Interviewer: A glutamate on one of the target's loops is ringed by residues of the binder's CDR2. The target is a ribosomal protein eL8/eL30/eS12/Gadd45 domain-containing protein from Gemella, and the binder is a nanobody.

The target reads: MIKAYNLLGLMQRAGKLITGEDLITKNLKNNKIKLLVIAEDCGMNTKKKLTDKANFYNVQCIEFSTIENISIAIGRDNRVAVGITDDGFIKKFKQLLEEGGKQ

The starting nanobody reads: QVQLVESGGGMVQPGGSLRLSCAASGFTFVLYGMSWVRRAPGKGPEWVSYISSFSRTSLYADSVKGRFTISRDNAKNTLYLQMNSLKPEDTALYYCARAYYRYDNLDYWGQGTQVTVSS

Computed backbone of the complex, before any changes:
């Protein structure tokens, strides 16, 4: 999983992550977010709100990690979710998650 | 083609234990949370338990807390339910289900495995 966290950090530095509930909502609506990654420990009300919006705009969601570990990986505080805007990064991210899950 | 195949059901006395398994195939298991749902005779479905993709969050219906434990092995694409201190009211057909975003939004279900708890 270290590789997945490093990739999140790279995506952030490359300007390919959107975070913050209001910005995520805006960029789900304008189709910039291609994958929504939600912390596994996100509270149920917040998770429902975000996933309902992603579903409405036909954006895939996945669960990964924790609020703390995602926040550390991207150099931010209290980030419950990140939106990834780049398909190439998404493909690599999903690959790393699949590999890490099998270990 | 998404497939979920449950096993491990059977007959037990009250107070007994069973371990259910669910073999998943046809999708990337690690990307999805999973739930157990049960259907008692003549009843509608009742959600039992949920586990997140990497097991960082587990949820239980109040009726099973402290007695049931959900777990998963992502290397084997397998979901488990350890059921202890079984009661007659736990008698049901137990389904493995794939969660779509949330524990209560279930898009694929297995055929179920029967659990019967009789005195």
């Amino acid at each position: 999983m270290i590789k997945a966290y490093n990739l999140l950090g790279l995506m952030q530095r490359a300007g390919k992550l959107i975070t913050g509930e209001d910005l995520i909502t805006k960029n789900l609506k304008n189709n910039k977010i291609k994958l929504l990654v939600i912390a596994e420990d996100c509270g149920m009300n917040t998770k429902k709100k975000l996933t309902d919006k992603a579903n409405f705009y036909n954006v895939q969601c996945i669960e990964f990690s924790t609020i703390e570990n995602i926040s550390i990986a991207i150099g931010r505080d209290n980030r419950v979710a990140v939106g990834i805007t780049d398909d190439g990064f998404i493909k690599k991210f999903k690959q790393l998650l699949e590999e890490g899950g099998k270990q | 083609q998404v497939q979920l195949v449950e096993s491990g059901g059977g007959m037990v006395q009250p107070g007994g234990s069973l371990r259910l398994s669910c073999a998943a195939s046809g999708f990337t298991f690690v990307l999805y949370g999973m739930s157990w749902v049960r259907r008692a005779p003549g009843k509608g479905p009742e959600w039992v338990s949920y586990i997140s993709s990497f097991s960082r969050t587990s949820l239980y219906a109040d009726s099973v807390k402290g007695r049931f434990t959900i777990s998963r092995d992502n290397a084997k694409n397998t979901l488990y339910l350890q059921m202890n201190s079984l009661k007659p009211e736990d008698t049901a057909l137990y389904y493995c289900a794939r969660a779509y975003y949330r524990y209560d939004n279930l898009d694929y279900w297995g055929q179920g495995t029967q659990v019967t708890v009789s005195s």

How should we read the results?

Designer: Every structure and every shift in binding here is computed, and none is measured. Positions are numbered sequentially, without an antibody scheme. Each mutant is compared with the baseline, the best design so far.

Interviewer: What does Y to L at position 101, in CDR3, do?

Designer: Predicted affinity is about the same, so tyrosine stays. Leucine keeps the target's T51 and C61 but trades N55 and a hydrogen bond to the V59 backbone for I62 and a backbone hydrogen bond to K47. The binder's Y100 also bonds to the target's backbone, so gains may offset losses.

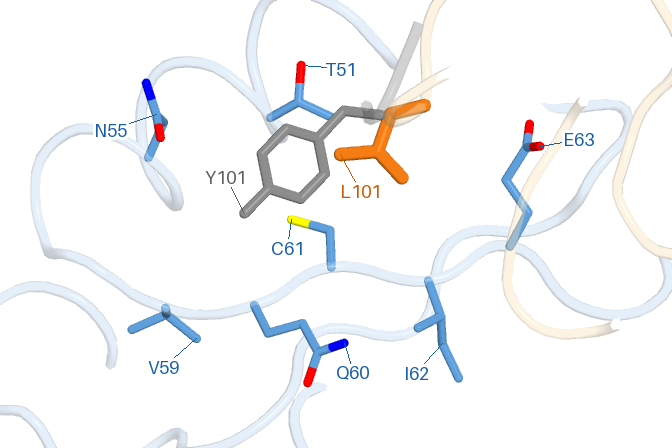
Y to L at position 101 near target T51 and C61, with the old side chain gray, the new one orange and target residues blue. These views use one predicted model apiece and draw its polar contacts as dashes; a bond that most other predictions lack is treated as absent in the text.

Interviewer: And R to N at position 56, in CDR2?

Designer: Predicted affinity is far lower. Arginine lies against the target's S65 and forms a salt bridge with E40, that loop glutamate. Short, neutral asparagine probably cannot cover this surface, though the mutant's placement is uncertain.

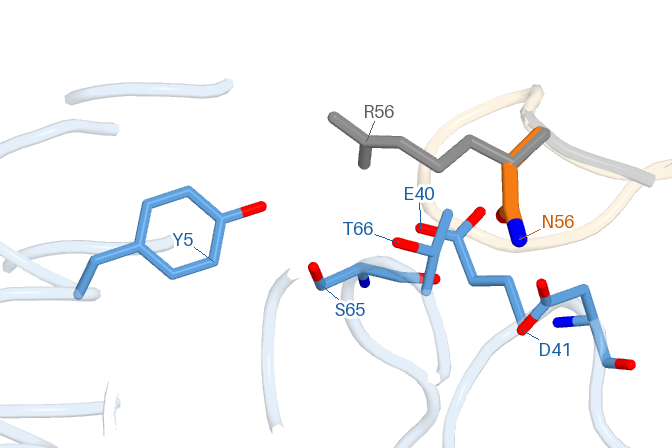
R to N at position 56, laid onto the baseline's pose near target E40 and S65.

Interviewer: What about R to Y at position 56?

Designer: This gives higher predicted affinity and becomes the baseline. Tyrosine gives up the salt bridge, but keeps the backbone hydrogen bond to the target's E40, still rests on E40 and S65, and adds T66. Covering this loop seems to matter more than pairing charges.

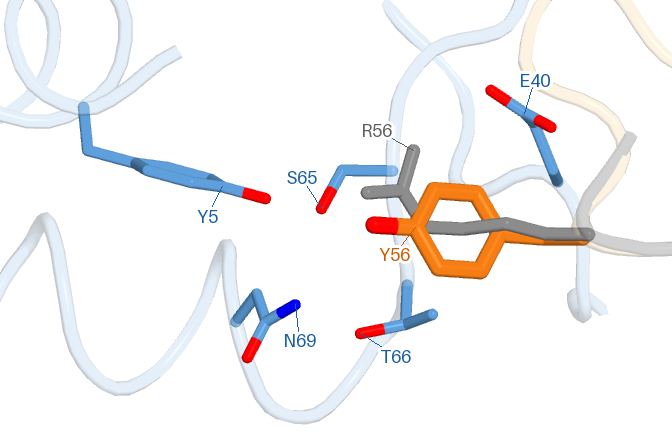
R to Y at position 56 beside target E40, S65 and T66.

Interviewer: How does F to R at position 54, also in CDR2, fare?

Designer: Much lower predicted affinity, with no reliable pose. Phenylalanine sits among the target's M1, E40, F64 and L97, a largely nonpolar patch where burying a charge is likely costly.

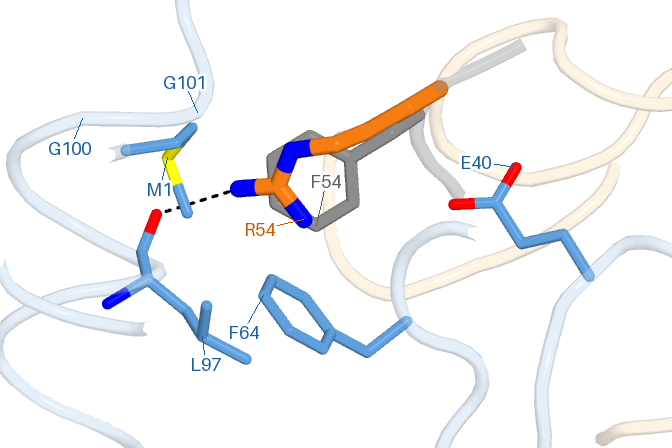
F to R at position 54 near target M1, F64 and L97.

Interviewer: And Y to P at position 103, in CDR3?

Designer: Predicted affinity hardly moves, and the baseline stands. Both residues touch the target's M44, so that contact apparently needs no aromatic ring. New hydrogen bonds from the binder's Y100 and Y101 bring no evident benefit.

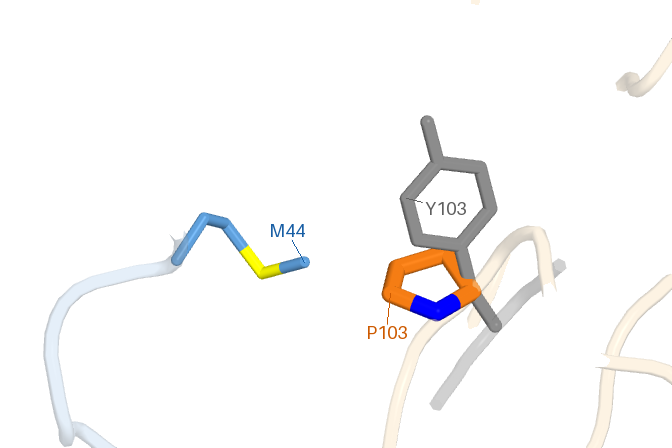
Y to P at position 103 beside target M44.

Interviewer: Suppose we combine T to S at position 28 and L to D at position 31, in CDR1, with T to V at position 57, in CDR2.

Designer: Then predicted affinity is far lower, and the pose is unsettled. In the baseline, T28 meets the target's E98, L31 meets L97, and T57 bonds to the E40 backbone. Aspartate would put a charge against a nonpolar side chain and valine lacks a hydroxyl, but no single replacement can be blamed.

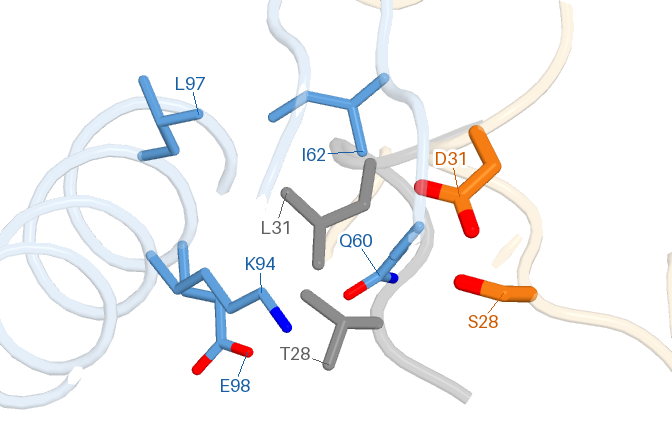
L to D at position 31 and T to S at position 28 near target L97 and E98.

Interviewer: What comes of L to I at position 106, in CDR3?

Designer: Essentially unchanged predicted affinity, so leucine remains. Neither residue makes lasting contact with the target, which probably explains it.

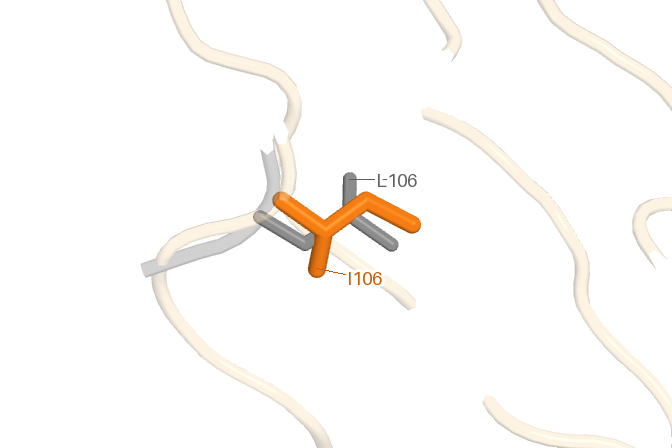
L to I at position 106, with no target residue near enough to draw.

Interviewer: How about T to H at position 28 with, in CDR2, S to R at position 55 and Y to D at position 56?

Designer: The predicted affinity is much lower, and the new contacts cannot be trusted. The baseline's T28 touches the target's E98, while S55 and Y56 make backbone hydrogen bonds to E40. Swapping a ring for a negative charge beside that glutamate could hurt, though the effects are inseparable.

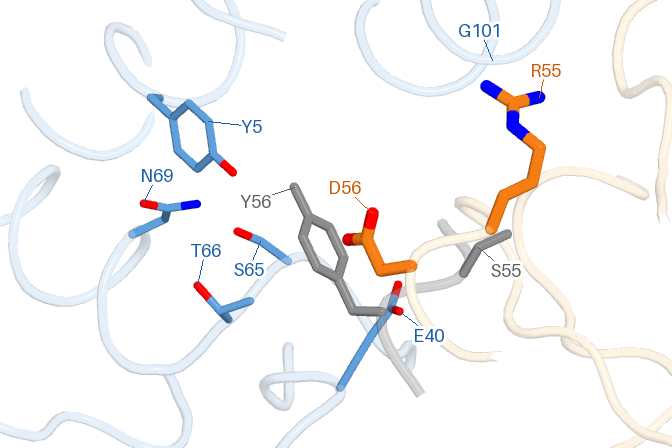
Y to D at position 56 and S to R at position 55 near target E40 and S65.

Interviewer: Take S to Y at position 52, in CDR2, with Y to I at position 101 and R to Y at position 102, in CDR3.

Designer: Predicted affinity stays level, and none is kept. Y52 touches the target's E40 and E63 but lacks serine's hydrogen bond to E40. I101 leaves the target's helix residues T51 and N55 for K47, I62 and E63. Y102 gains the target's M44 but forfeits the salt bridge to D52, and the binder's Y56 slips off E40 and S65. These exchanges may cancel.

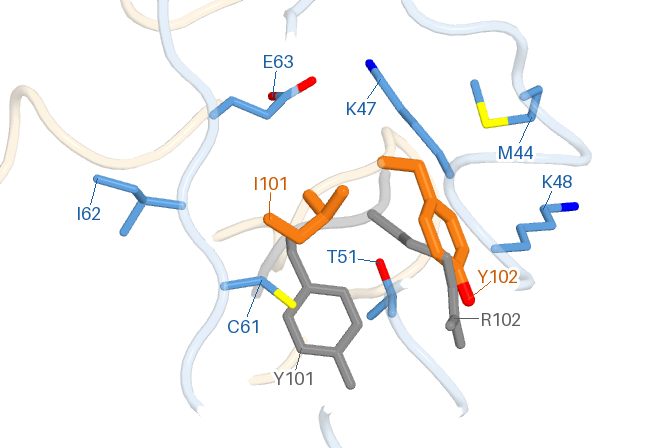
Y to I at position 101 and R to Y at position 102 near target M44, K48 and C61.

Interviewer: And T to A at position 57, Y to V at position 101 and Y to P at position 103?

Designer: Predicted affinity is higher, and all three enter the baseline. Alanine loses the hydrogen bond to the target's E40, valine keeps T51 and C61 while exchanging N55 for E63, and proline stays on M44. The binder's Y100 now rests on the target's C61 and bonds to its backbone. CDR3 may fit the strand better, but the credit belongs to the combination, since proline alone makes little difference.

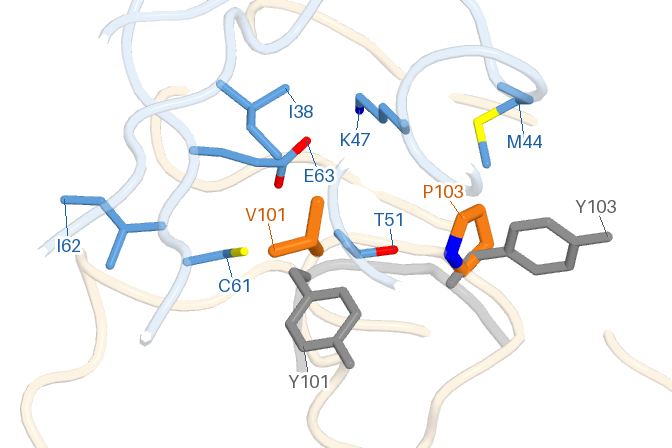
Y to V at position 101 and Y to P at position 103 near target M44, C61 and E63.

Interviewer: Within CDR2, what about S to K at position 52, F to Y at position 54 and L to V at position 59?

Designer: That mutant has far lower predicted affinity. K52 forms a salt bridge with the target's E63, but loses the E40 hydrogen bond and approaches the like charge of K47. The binder's Y54 and Y56 no longer lie against E40, and V59 loses a faint contact with the target's M44. A loosened hold around E40 may contribute, although Y56 also slips in an earlier mutant without net cost.

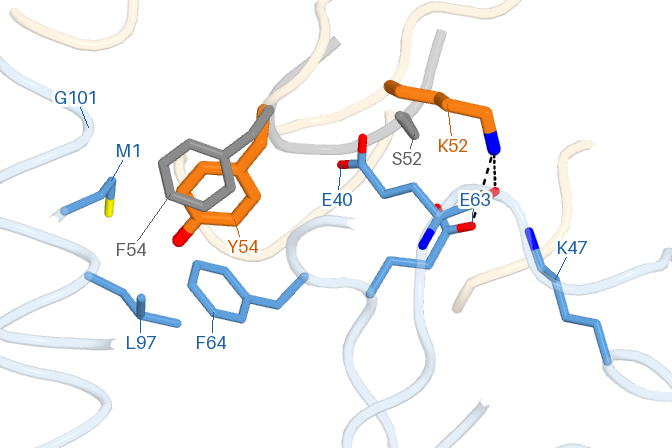
F to Y at position 54 and S to K at position 52 near target E40, K47 and E63.

Interviewer: What happens with S to Y at position 53 and F to R at position 54, plus Y to T at position 100 in CDR3?

Designer: Predicted affinity is much lower, with no dependable placement. S53 only grazes the target, but F54 and Y100 contact its nonpolar patch and strand. Arginine at 54 is very damaging alone, so it could account for the result.

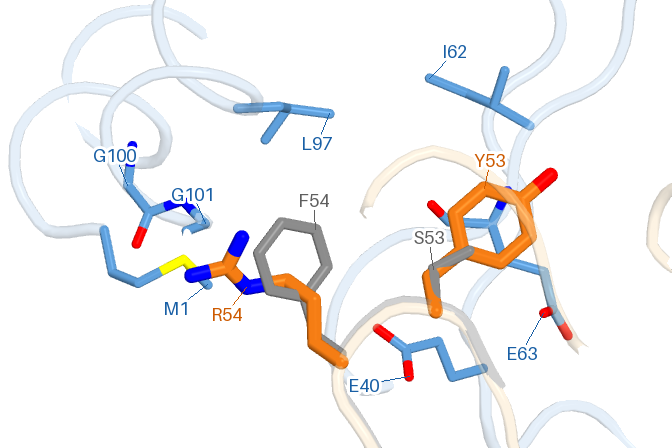
F to R at position 54 and S to Y at position 53 near target M1, E40 and E63.

Interviewer: And S to R at position 53, V to L at position 101 and P to L at position 103?

Designer: Far lower predicted affinity, and an uncertain pose. Positions 101 and 103, facing the target's C61 and M44, tolerate other replacements. That suggests a bulky arginine may not fit beside the target's E40 and E63, despite the opposite charge, but no mutant isolates it.

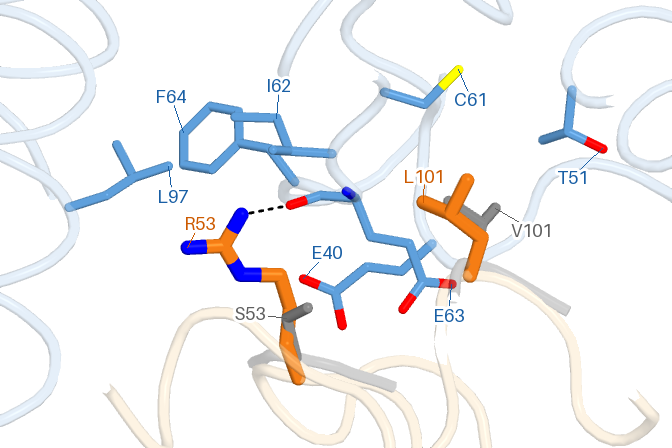
V to L at position 101 and S to R at position 53 near target E40, C61 and E63.

Interviewer: What does V to M at position 101 give?

Designer: Higher predicted affinity, and a new baseline. Methionine keeps the target's T51, C61 and E63 and also reaches I38 and I62. Its long, flexible, nonpolar chain probably fills the space between helix and strands better, outweighing the contacts the binder's R102 loses with K47 and T51.

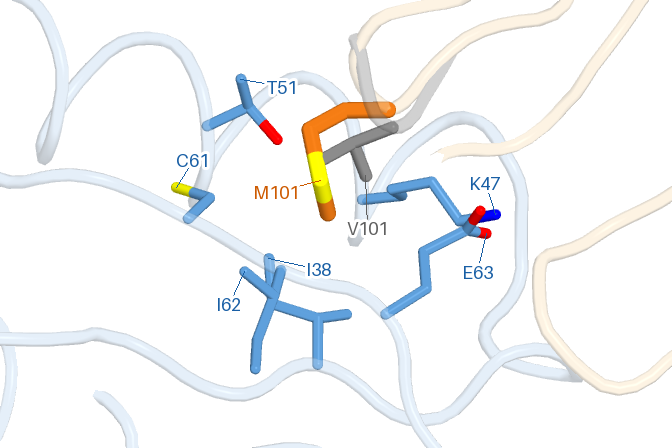
V to M at position 101 among target I38, T51, C61 and I62.

Interviewer: And M to S at position 101?

Designer: Here predicted affinity is far lower. Serine retains only the target's T51, and the binder's Y100 no longer rests on C61. A small polar residue presumably leaves that space unfilled.

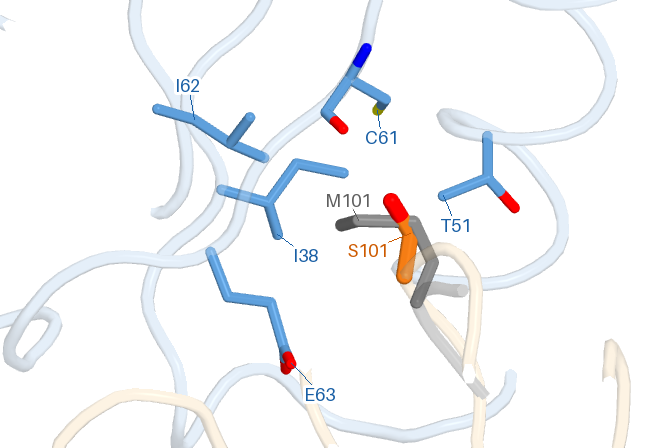
M to S at position 101 near target I38, T51 and C61.

Interviewer: How does L to D at position 59, in CDR2, compare?

Designer: Predicted affinity is similar, and leucine is retained. Aspartate drops the contact with the target's M44, which therefore seems to contribute little.

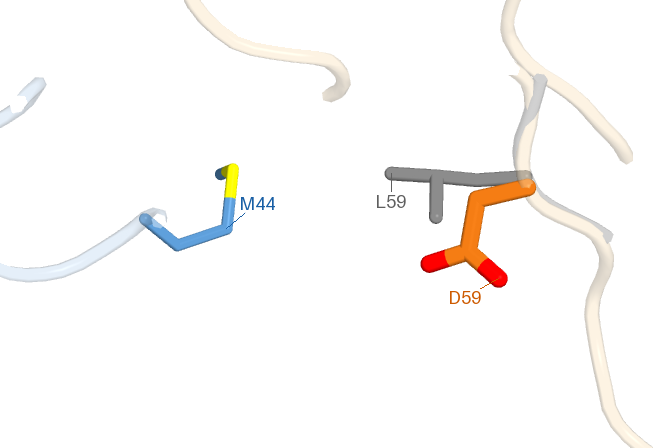
L to D at position 59 near target M44.

Interviewer: What about Y to N at position 100?

Designer: Predicted affinity is lower. Tyrosine lies on the target's C61 and bonds to its backbone, whereas asparagine holds no stable contact, perhaps for lack of reach.

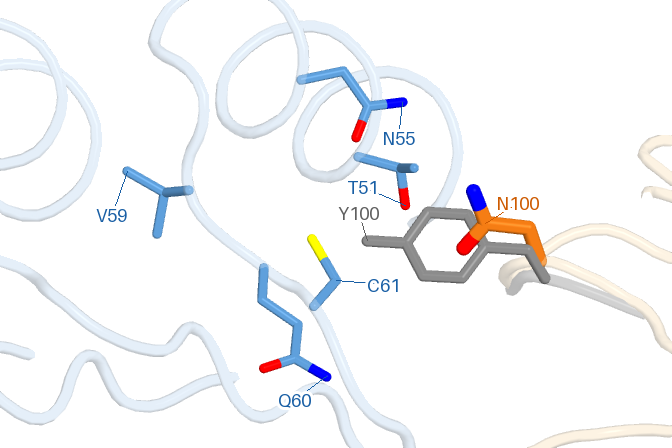
Y to N at position 100 near target N55 and C61.

Interviewer: And Y to K at position 100?

Designer: It too has lower predicted affinity. Lysine loses the same contacts, so length alone seems no substitute for a ring bearing a hydroxyl. In both mutants, the binder's M101 gains a backbone hydrogen bond to the target's K47 without making up the loss.

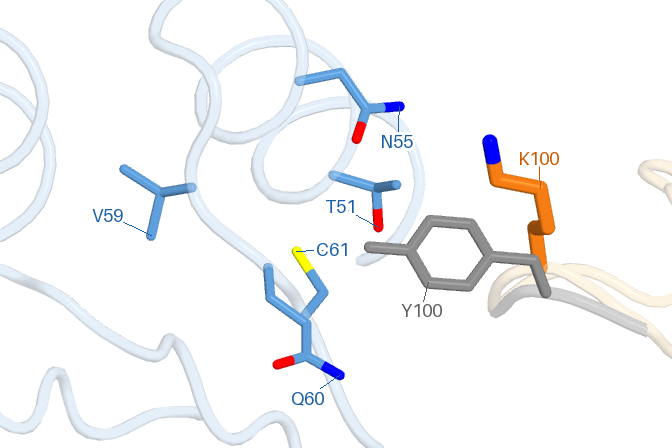
Y to K at position 100 near target N55 and C61.

Interviewer: Consider T to Y at position 28, S to W at position 52 and S to D at position 55.

Designer: Predicted affinity comes out much lower, without a trustworthy pose. In the baseline, T28 meets the target's E98 and both serines hydrogen-bond to E40. Tryptophan could crowd that glutamate and aspartate repel it, but each replacement's share is unknown.

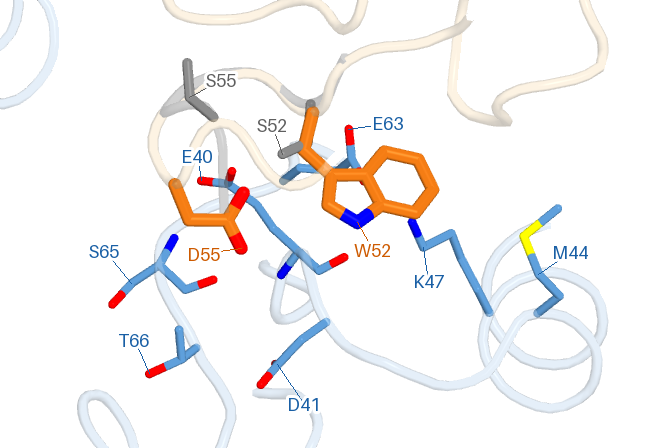
S to W at position 52 and S to D at position 55, laid onto the baseline's pose near target E40 and E63.

Interviewer: Which design is best overall?

Designer: The one carrying R to Y at position 56, T to A at position 57, Y to M at position 101 and Y to P at position 103. Its predicted affinity is far higher than the starting nanobody's, and its interface is modelled with confidence.

Its sequence is: QVQLVESGGGMVQPGGSLRLSCAASGFTFVLYGMSWVRRAPGKGPEWVSYISSFSYASLYADSVKGRFTISRDNAKNTLYLQMNSLKPEDTALYYCARAYMRPDNLDYWGQGTQVTVSS

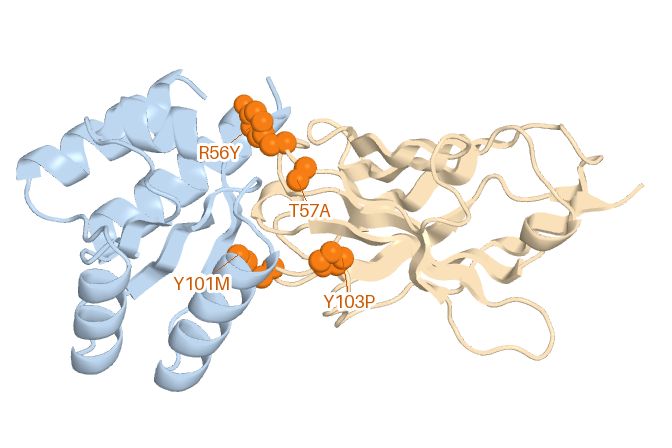
The whole final complex, with the target pale blue, the binder pale orange and side chains that differ from the start as orange spheres.

Interviewer: So what does this target want from a binder?

Designer: The predictions favor a CDR2 wrapped around the target's E40, with small hydrogen-bonding residues at 52 and 55, phenylalanine at 54 on the nonpolar patch, and tyrosine at 56 across the loop. In CDR3, they favor tyrosine at 100 against the target's C61 and a long nonpolar side chain at 101, best of all methionine. Binder positions 59, 103 and 106 look more forgiving. The predictions argue against arginine at 54, asparagine at 56, serine at 101, and asparagine or lysine at 100. Less certainly, since the evidence comes from combined replacements, they also discourage a charge at 31 and new charges crowded around the target's E40.